Designing a minibinder against anti-silencing function protein 1

How can a small protein grip a surface that mixes exposed strand backbone, nonpolar side chains and charged groups, when any polar atom it buries must give up water? That is the problem posed by this site on anti-silencing function protein 1, a histone chaperone.

Target sequence: MSIVHLQNVEIINSKARFSDPYIFKVTFECIQPLDDDIEWKLIYVGSAESEEYDQELDSCMVGPVPVGVNSFEFEAEAPSPEKIPASDLLGVTVILLTAAYRDAEFIRVGYYVNNAYESEEMRENPPEEVQLDKQAACDAL

Starting binder, 66 residues: SVYTDLLMVQANTAEERNREFERALDFFLERNGKVSKKMFDKILINMPRIFPGPPSTKEFKKKYLQ

Predicted structure:
Amino acid sequence: MSIVHLQNVEIINSKARFSDPYIFKVTFECIQPLDDDIEWKLIYVGSAESEEYDQELDSCMVGPVPVGVNSFEFEAEAPSPEKIPASDLLGVTVILLTAAYRDAEFIRVGYYVNNAYESEEMRENPPEEVQLDKQAACDAL
Amino acid sequence: SVYTDLLMVQANTAEERNREFERALDFFLERNGKVSKKMFDKILINMPRIFPGPPSTKEFKKKYLQ
């Protein structure tokens, strides 16, 4: 869709723990007025092997859309770790920012996400079972 | 502590896909001191979720994994 241009996505908070929320400020420009809402979605890819592990973290209907620059914020909870295969909880995956108008997707932007133990000891000698938020507290000491 | 790094990637052409793939590899190389084969593979396998079509990987494997 050539009438809506994504201008900026600002990540408002630093995540220190897996369970911390994702807070994104989205800024876009619209060059012609739109009568319907734009549906924005933030999707965590739990495993690249299958879409069944995708988690929609948030969605936002933005509209009616006037000409000019528009902004909104996602305040999305972290993905549910119990729905992610254990082998995919840590390491690199993606978060997708998508926009659709009248059910036709026209924006797809990716964020590579790397979830890793902050402690070098834990990265080199990881526990057999993944430890998420306990590791955040321990690393602070 | 599980720390989360985020890198925005966006591409509309095959040339942009290769450039963004390399930029992602460079980002994580700088942040982690190295790119492991597991990290390389995860970046690669997730790329089709962002961009249709695969990047060219042969030269990147040579550069980052050797």
């Amino acid at each position: 869709m050539s009438i809506v241009h994504l201008q900026n996505v600002e990540i408002i908070n630093s995540k220190a723990r897996f369970s911390d929320p994702y807070i994104f400020k989205v800024t876009f420009e619209c060059i012609q007025p739109l009568d319907d809402d734009i549906e924005w979605k933030l999707i965590y890819v739990g495993s690249a092997e299958s879409e069944e592990y995708d988690q929609e973290l948030d969605s936002c209907m933005v509209g009616p859309v006037p000409v000019g620059v528009n902004s909104f914020e996602f305040e999305a909870e972290a993905p549910s770790p119990e729905k992610i295969p254990a082998s995919d909880l840590l390491g690199v995956t993606v978060i997708l920012l998508t926009a659709a108008y009248r059910d036709a997707e026209f924006i797809r932007v990716g964020y590579y996400v790397n979830n890793a133990y902050e402690s070098e000891e834990m990265r080199e000698n990881p526990p057999e079972e993944v430890q998420l938020d306990k590791q955040a507290a321990c690393d602070a000491l | 502590s599980v720390y989360t790094d985020l890198l925005m990637v966006q591409a509309n052409t095959a040339e942009e896909r290769n450039r963004e793939f390399e930029r992602a590899l460079d980002f994580f190389l700088e942040r982690n001191g190295k790119v492991s084969k597991k990290m390389f593979d995860k970046i690669l396998i997730n790329m089709p979720r962002i961009f249709p079509g695969p990047p060219s990987t042969k030269e990147f494997k040579k550069k980052y994994l050797q």

All structures and binding effects here are computed, not measured, and may be mistaken. Each variant is made from the running best, initially the starting binder, and compared with it. Substituted residues are always the binder's, and their contacts are the target's unless stated otherwise.

Loop residue Val9 pairs with the Gly110 backbone and touches Tyr112, while Arg49, in the second helix, forms a salt bridge with Asp54. Is Val9Glu with Arg49Ile bad news for predicted binding?

Result: Yes, predicted binding suffers greatly. The binder sits differently, with Ile49 against Val45, Ala48 and Leu96 and Glu9 lacking a lasting partner. Losing either the backbone pairing or the salt bridge could be responsible.

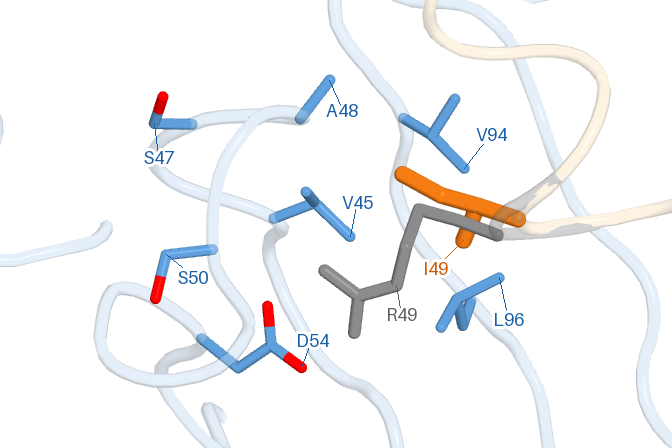
Arg49Ile, with the old side chain gray, the new one orange, and target residues including Val45, Asp54 and Leu96 blue. Throughout, dashed lines are the polar contacts of just the one model drawn; the text counts only contacts that most of the models share.

Phe28, in the first helix, rests on Tyr112 and Asn114, and Ile43, in the second, on Val92 and Tyr112. Is weaker binding predicted for Phe28Trp with Ile43Lys?

Result: Yes, much weaker binding is predicted, and the binder cannot be placed reliably. A buried charge or an oversized ring might be the cause.

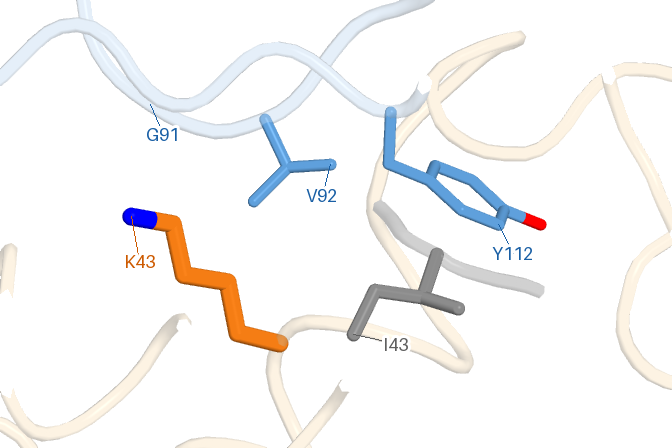
Ile43Lys, overlaid on the earlier pose, beside target Gly91, Val92 and Tyr112.

What is the binding outcome of Val9Leu, which lengthens the side chain lying against Gly110 and Tyr112?

Result: A predicted reduction. The binder shifts, and Leu9 keeps neither the packing nor the backbone hydrogen bond. Since glutamate also loses them, valine's compact shape probably matters beyond its nonpolar character.

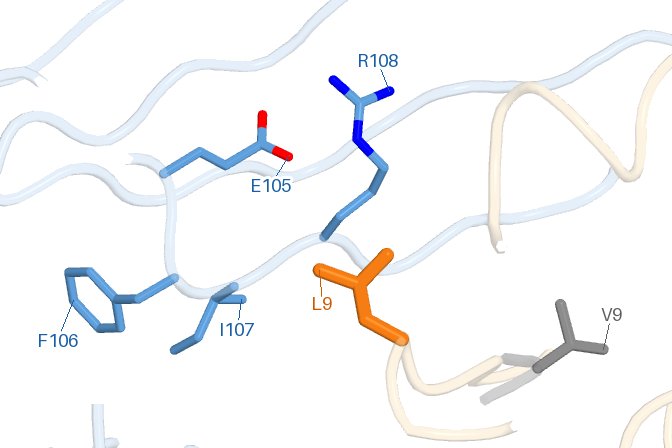
Val9Leu, with the old binder overlaid on the new pose, near target Glu105, Phe106, Ile107 and Arg108.

Asn32, in the first helix, only grazes Asn114. Does Asn32Ser spell trouble for modelled binding?

Result: No, the prediction is neutral. Ser32 makes no lasting contact, but there seems little to lose. The running best stands.

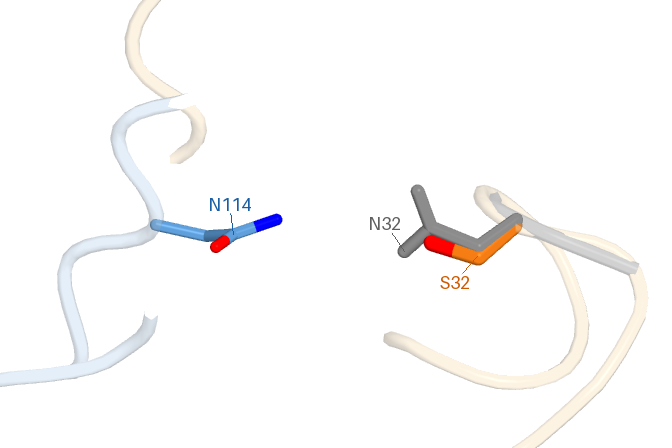
Asn32Ser near target Asn114.

In the second helix, Met47 lies against Tyr112, and Arg49 engages Val45, Asp54 and Arg108. Should Met47Asp with Arg49Gln be expected to bind less well than the running best?

Result: Yes, far weaker binding is expected, with no dependable bound arrangement. Putting an acid beside an aromatic ring and removing the charge that pairs with Asp54 could both be costly.

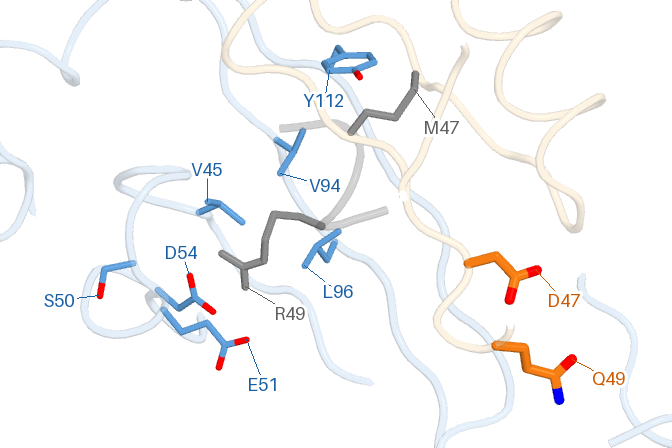
Met47Asp and Arg49Gln, overlaid on the earlier pose, near target Glu51, Asp54 and Tyr112.

On the binder's strand, Thr4 touches Lys15 and hydrogen-bonds to Asn115, while Asp5 pairs with the Asn114 backbone. What does Thr4Gln with Asp5Thr do to binding?

Result: No meaningful shift is predicted, and neither is kept. Thr5 preserves the backbone pairing. Gln4 reaches further, touching Phe18 and hydrogen-bonding to Tyr22, yet the added contacts bring no evident net benefit.

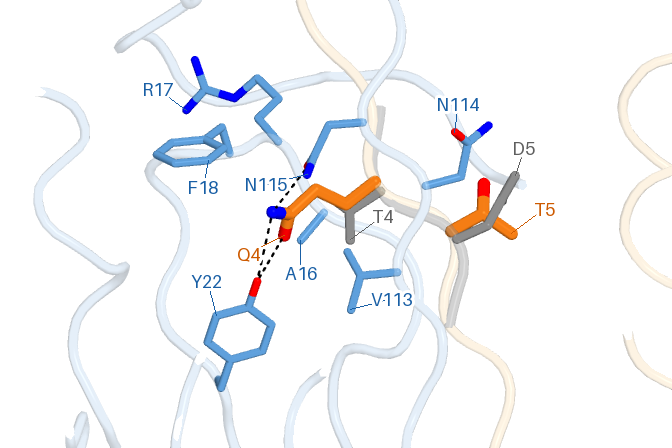
Thr4Gln and Asp5Thr among target Phe18, Tyr22, Asn114 and Asn115.

Strand residue Val2 nestles among Leu90, Tyr117 and Leu132, and Met47 leans on Tyr112. Is Val2Tyr with Met47Phe bad news?

Result: No, good news: predicted binding rises, and this becomes the running best. Both new rings merely brush the target around Tyr112, but the binder's Tyr3 now meets Val113 and its Phe28 meets Val92. The contacts do not reveal which substitution helps.

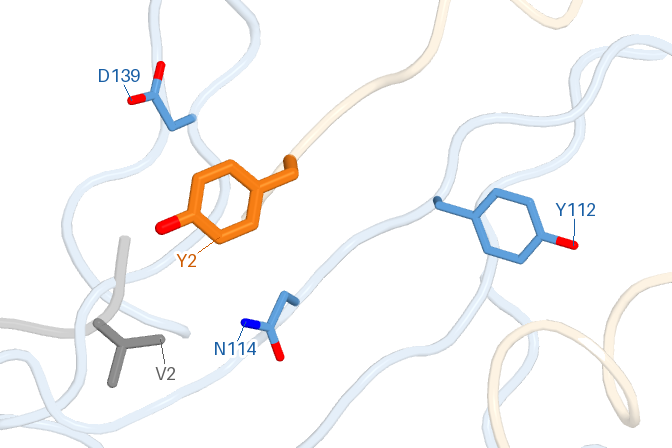
Val2Tyr, with the old binder overlaid on the new pose, near target Tyr112, Asn114 and Asp139.

Ile50, in the second helix, covers Val94, Gly110 and Tyr112. Would Ile50Val be expected to bind less well?

Result: Yes, weaker binding is expected. Val50 reaches only Gly110, suggesting that isoleucine's extra carbon helps span this nonpolar patch.

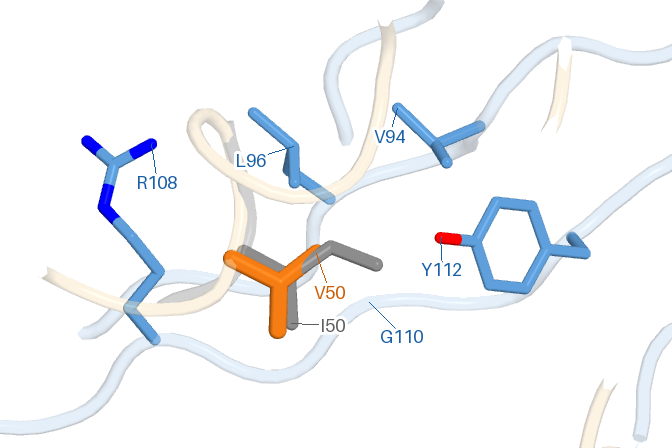
Ile50Val beside target Val94, Gly110 and Tyr112.

Asn46, also in the second helix, rests against Val94. What is the binding outcome of Asn46Trp?

Result: A large predicted reduction. Trp46 touches more of the target, including Val45, Ala48 and Val92, but the binder moves. The bulky ring probably fits only at the expense of the surrounding interface.

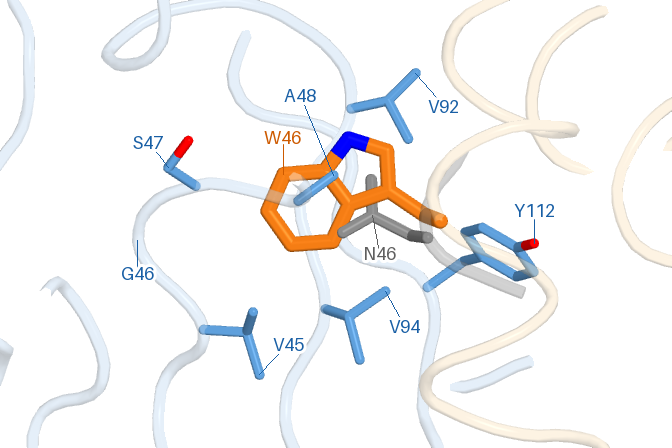
Asn46Trp among target Val45, Ala48, Val92 and Val94.

In the running best, strand residue Met8 lies against Arg108, and Phe47 skims Tyr112. Does Met8Lys with Phe47Met hurt predicted binding?

Result: Yes, modelled binding suffers, although Lys8 contacts Val109 and Tyr111 and Met47 settles on Tyr112. This fits a preference for phenylalanine at position 47, but the new charge could equally be responsible.

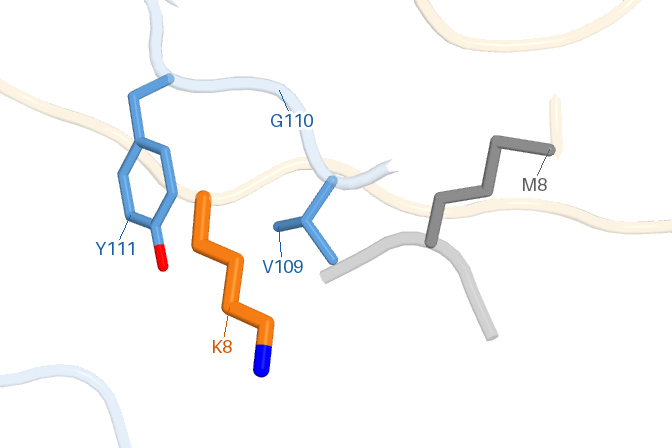
Met8Lys, with the old binder overlaid on the new pose, beside target Val109, Gly110 and Tyr111.

Asn46Leu replaces the amide next to Val94 with a hydrocarbon of similar size. Would this variant be expected to bind less well?

Result: No, better binding is predicted, and it becomes the running best. The binder resettles with Leu46 against Ala48, Val92, Thr93 and Val94. Leucine probably matches this largely nonpolar surface without tryptophan's bulk.

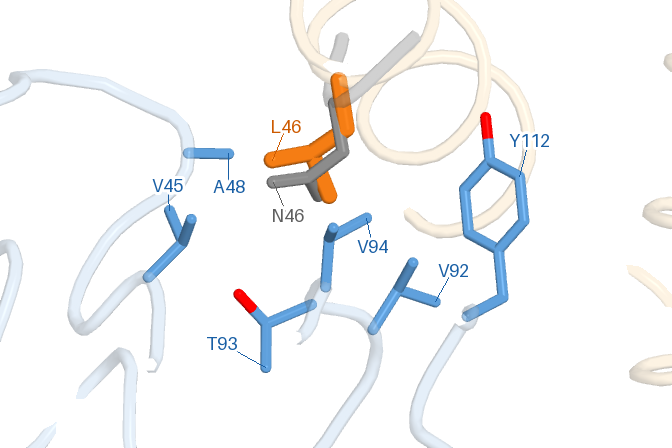
Asn46Leu among target Ala48, Val92, Thr93 and Val94.

Ser1, at the binder's tip, currently has no stable partner. How does Ser1Ile affect binding?

Result: No meaningful shift is computed. Ile1 finds no partner either, which may explain the indifference, and serine stays.

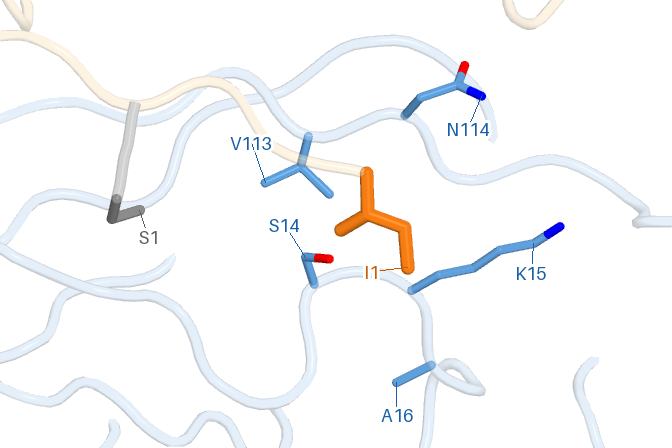
Ser1Ile, with the old binder overlaid on the new pose, near target Ser14, Lys15 and Ala16.

Neither Ser1 nor Met8 holds steadily to the target in the present pose. Is Ser1Gly with Met8Pro bad news?

Result: No, it is neutral news for predicted binding, and neither is kept. The binder shifts, Gly1 remains free and Pro8 just brushes Arg108. Apparently neither position contributes much in this arrangement.

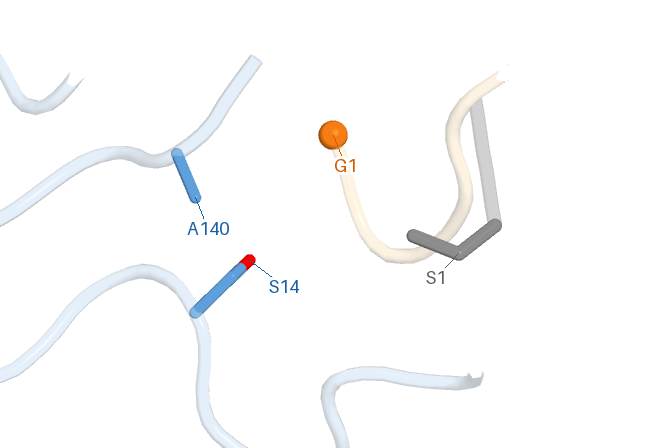
Ser1Gly, with the old binder overlaid on the new pose, near target Ser14 and Ala140.

Tyr2 on the strand and Ser36 in a loop also lack lasting contacts. Is weaker binding expected from Tyr2Val with Ser36Thr?

Result: No, better binding is expected, and both enter the running best. The pose adjusts, and Val2 tucks among Phe18, Leu90, Tyr117 and Leu132, pairing its backbone with those of Phe18 and Leu132. Thr36 stays unengaged, so valine is the likelier contributor, though no variant isolates it.

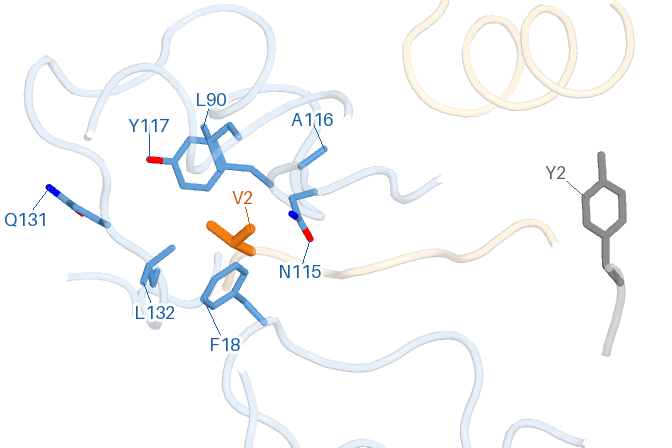
Tyr2Val, with the old binder overlaid on the new pose, among target Phe18, Leu90, Tyr117 and Leu132.

Strand residue Leu7 pairs backbone to backbone with Tyr112. What is the binding outcome of Leu7Phe?

Result: A predicted reduction. The pairing survives, but the binder's Phe27 loses contact with Tyr112, perhaps because the new ring disturbs the neighbouring packing.

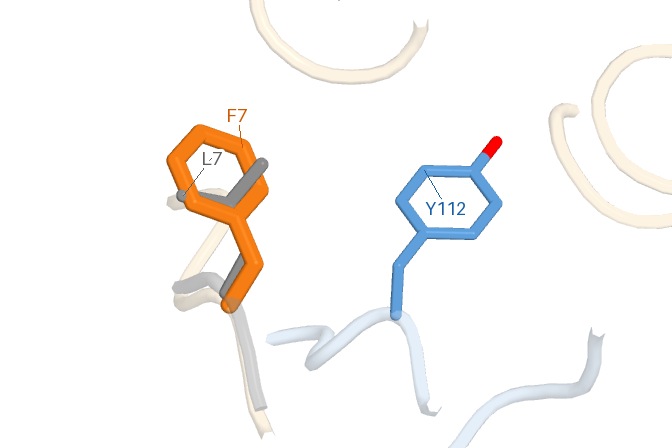
Leu7Phe beside target Tyr112.

Arg31, in the first helix, makes glancing contact with Asn114 and Arg123. Is Arg31Thr bad for modelled binding?

Result: Yes, predicted binding suffers, even though Thr31 hydrogen-bonds to Asn114. The contacts do not explain this, but threonine's poorer fit to helices might.

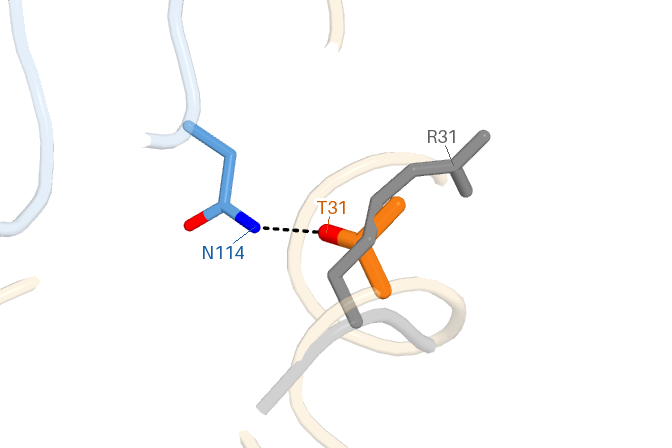
Arg31Thr beside target Asn114.

Leu7 pairs with Tyr112, and Met8 now rests on Val109 and Tyr111. Is Leu7Tyr with Met8Lys expected to bind less well than the running best?

Result: Yes, weaker binding is predicted. Lys8 keeps methionine's partners and hydrogen-bonds to the backbone of the target's Val9. Tyr7 leans on Tyr112, which the binder's Phe27 again leaves. That echo of Leu7Phe implicates the ring without clearing the lysine.

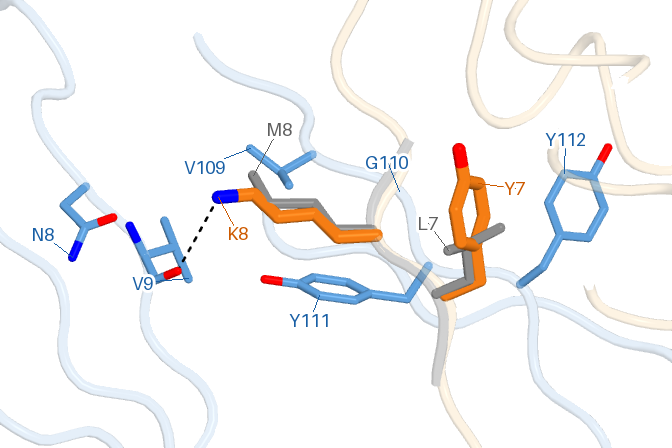
Leu7Tyr and Met8Lys near target Val9, Val109, Tyr111 and Tyr112.

In the second helix, Lys42 forms a salt bridge with Asp88, as Arg49 does with Glu51 and Asp54. What does Lys42Arg with Arg49Thr do to binding?

Result: A large reduction is predicted. Arg42 hydrogen-bonds to the Val92 backbone and Thr49 touches Leu96, but the salt bridges vanish. Their loss is a plausible cause, though some nearby packing goes too.

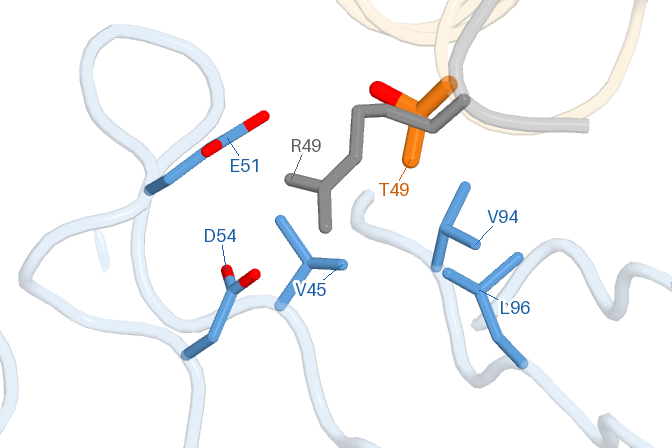
Arg49Thr near target Glu51, Asp54 and Leu96.

The best design overall is the Tyr2Val with Ser36Thr variant. It differs from the start by Ser36Thr, Asn46Leu and Met47Phe, and is predicted to bind far better.

Final sequence: SVYTDLLMVQANTAEERNREFERALDFFLERNGKVTKKMFDKILILFPRIFPGPPSTKEFKKKYLQ

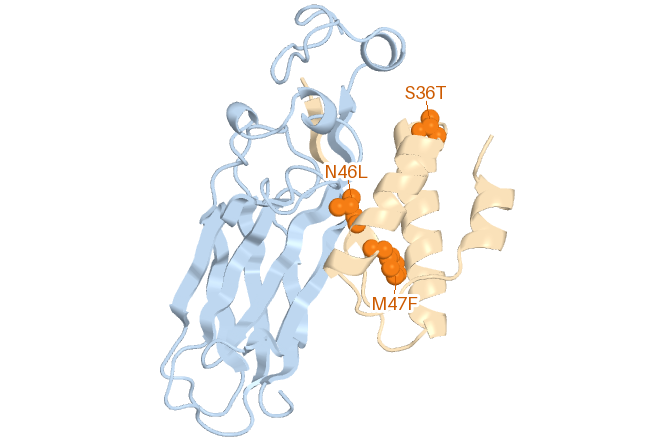
The whole final complex, with the target pale blue, the binder pale orange, and side chains that differ from the start as orange spheres.

The predictions favor a binder strand whose backbone pairs along the target from Gly110 to Glu118, with compact valines at binder positions 2 and 9 and leucine rather than an aromatic ring at 7. They favor covering the target's Val92, Val94 and Tyr112 with nonpolar side chains: the binder's Phe27, Phe28, Ile43, Leu46 and Ile50. Size matters there, since tryptophan appears too large at 46 and valine too small at 50.

Beside that patch, the predictions favor keeping the binder's Lys42 and Arg49 opposite the target's acids, and possibly Phe47, though this evidence comes from paired substitutions. Binder positions 1, 4, 5 and 32 tolerate the changes tried. The things to avoid, on these predictions, are new charges against nonpolar surface, lost salt bridges, and extra contacts bought with bulk that unsettles the neighbouring packing.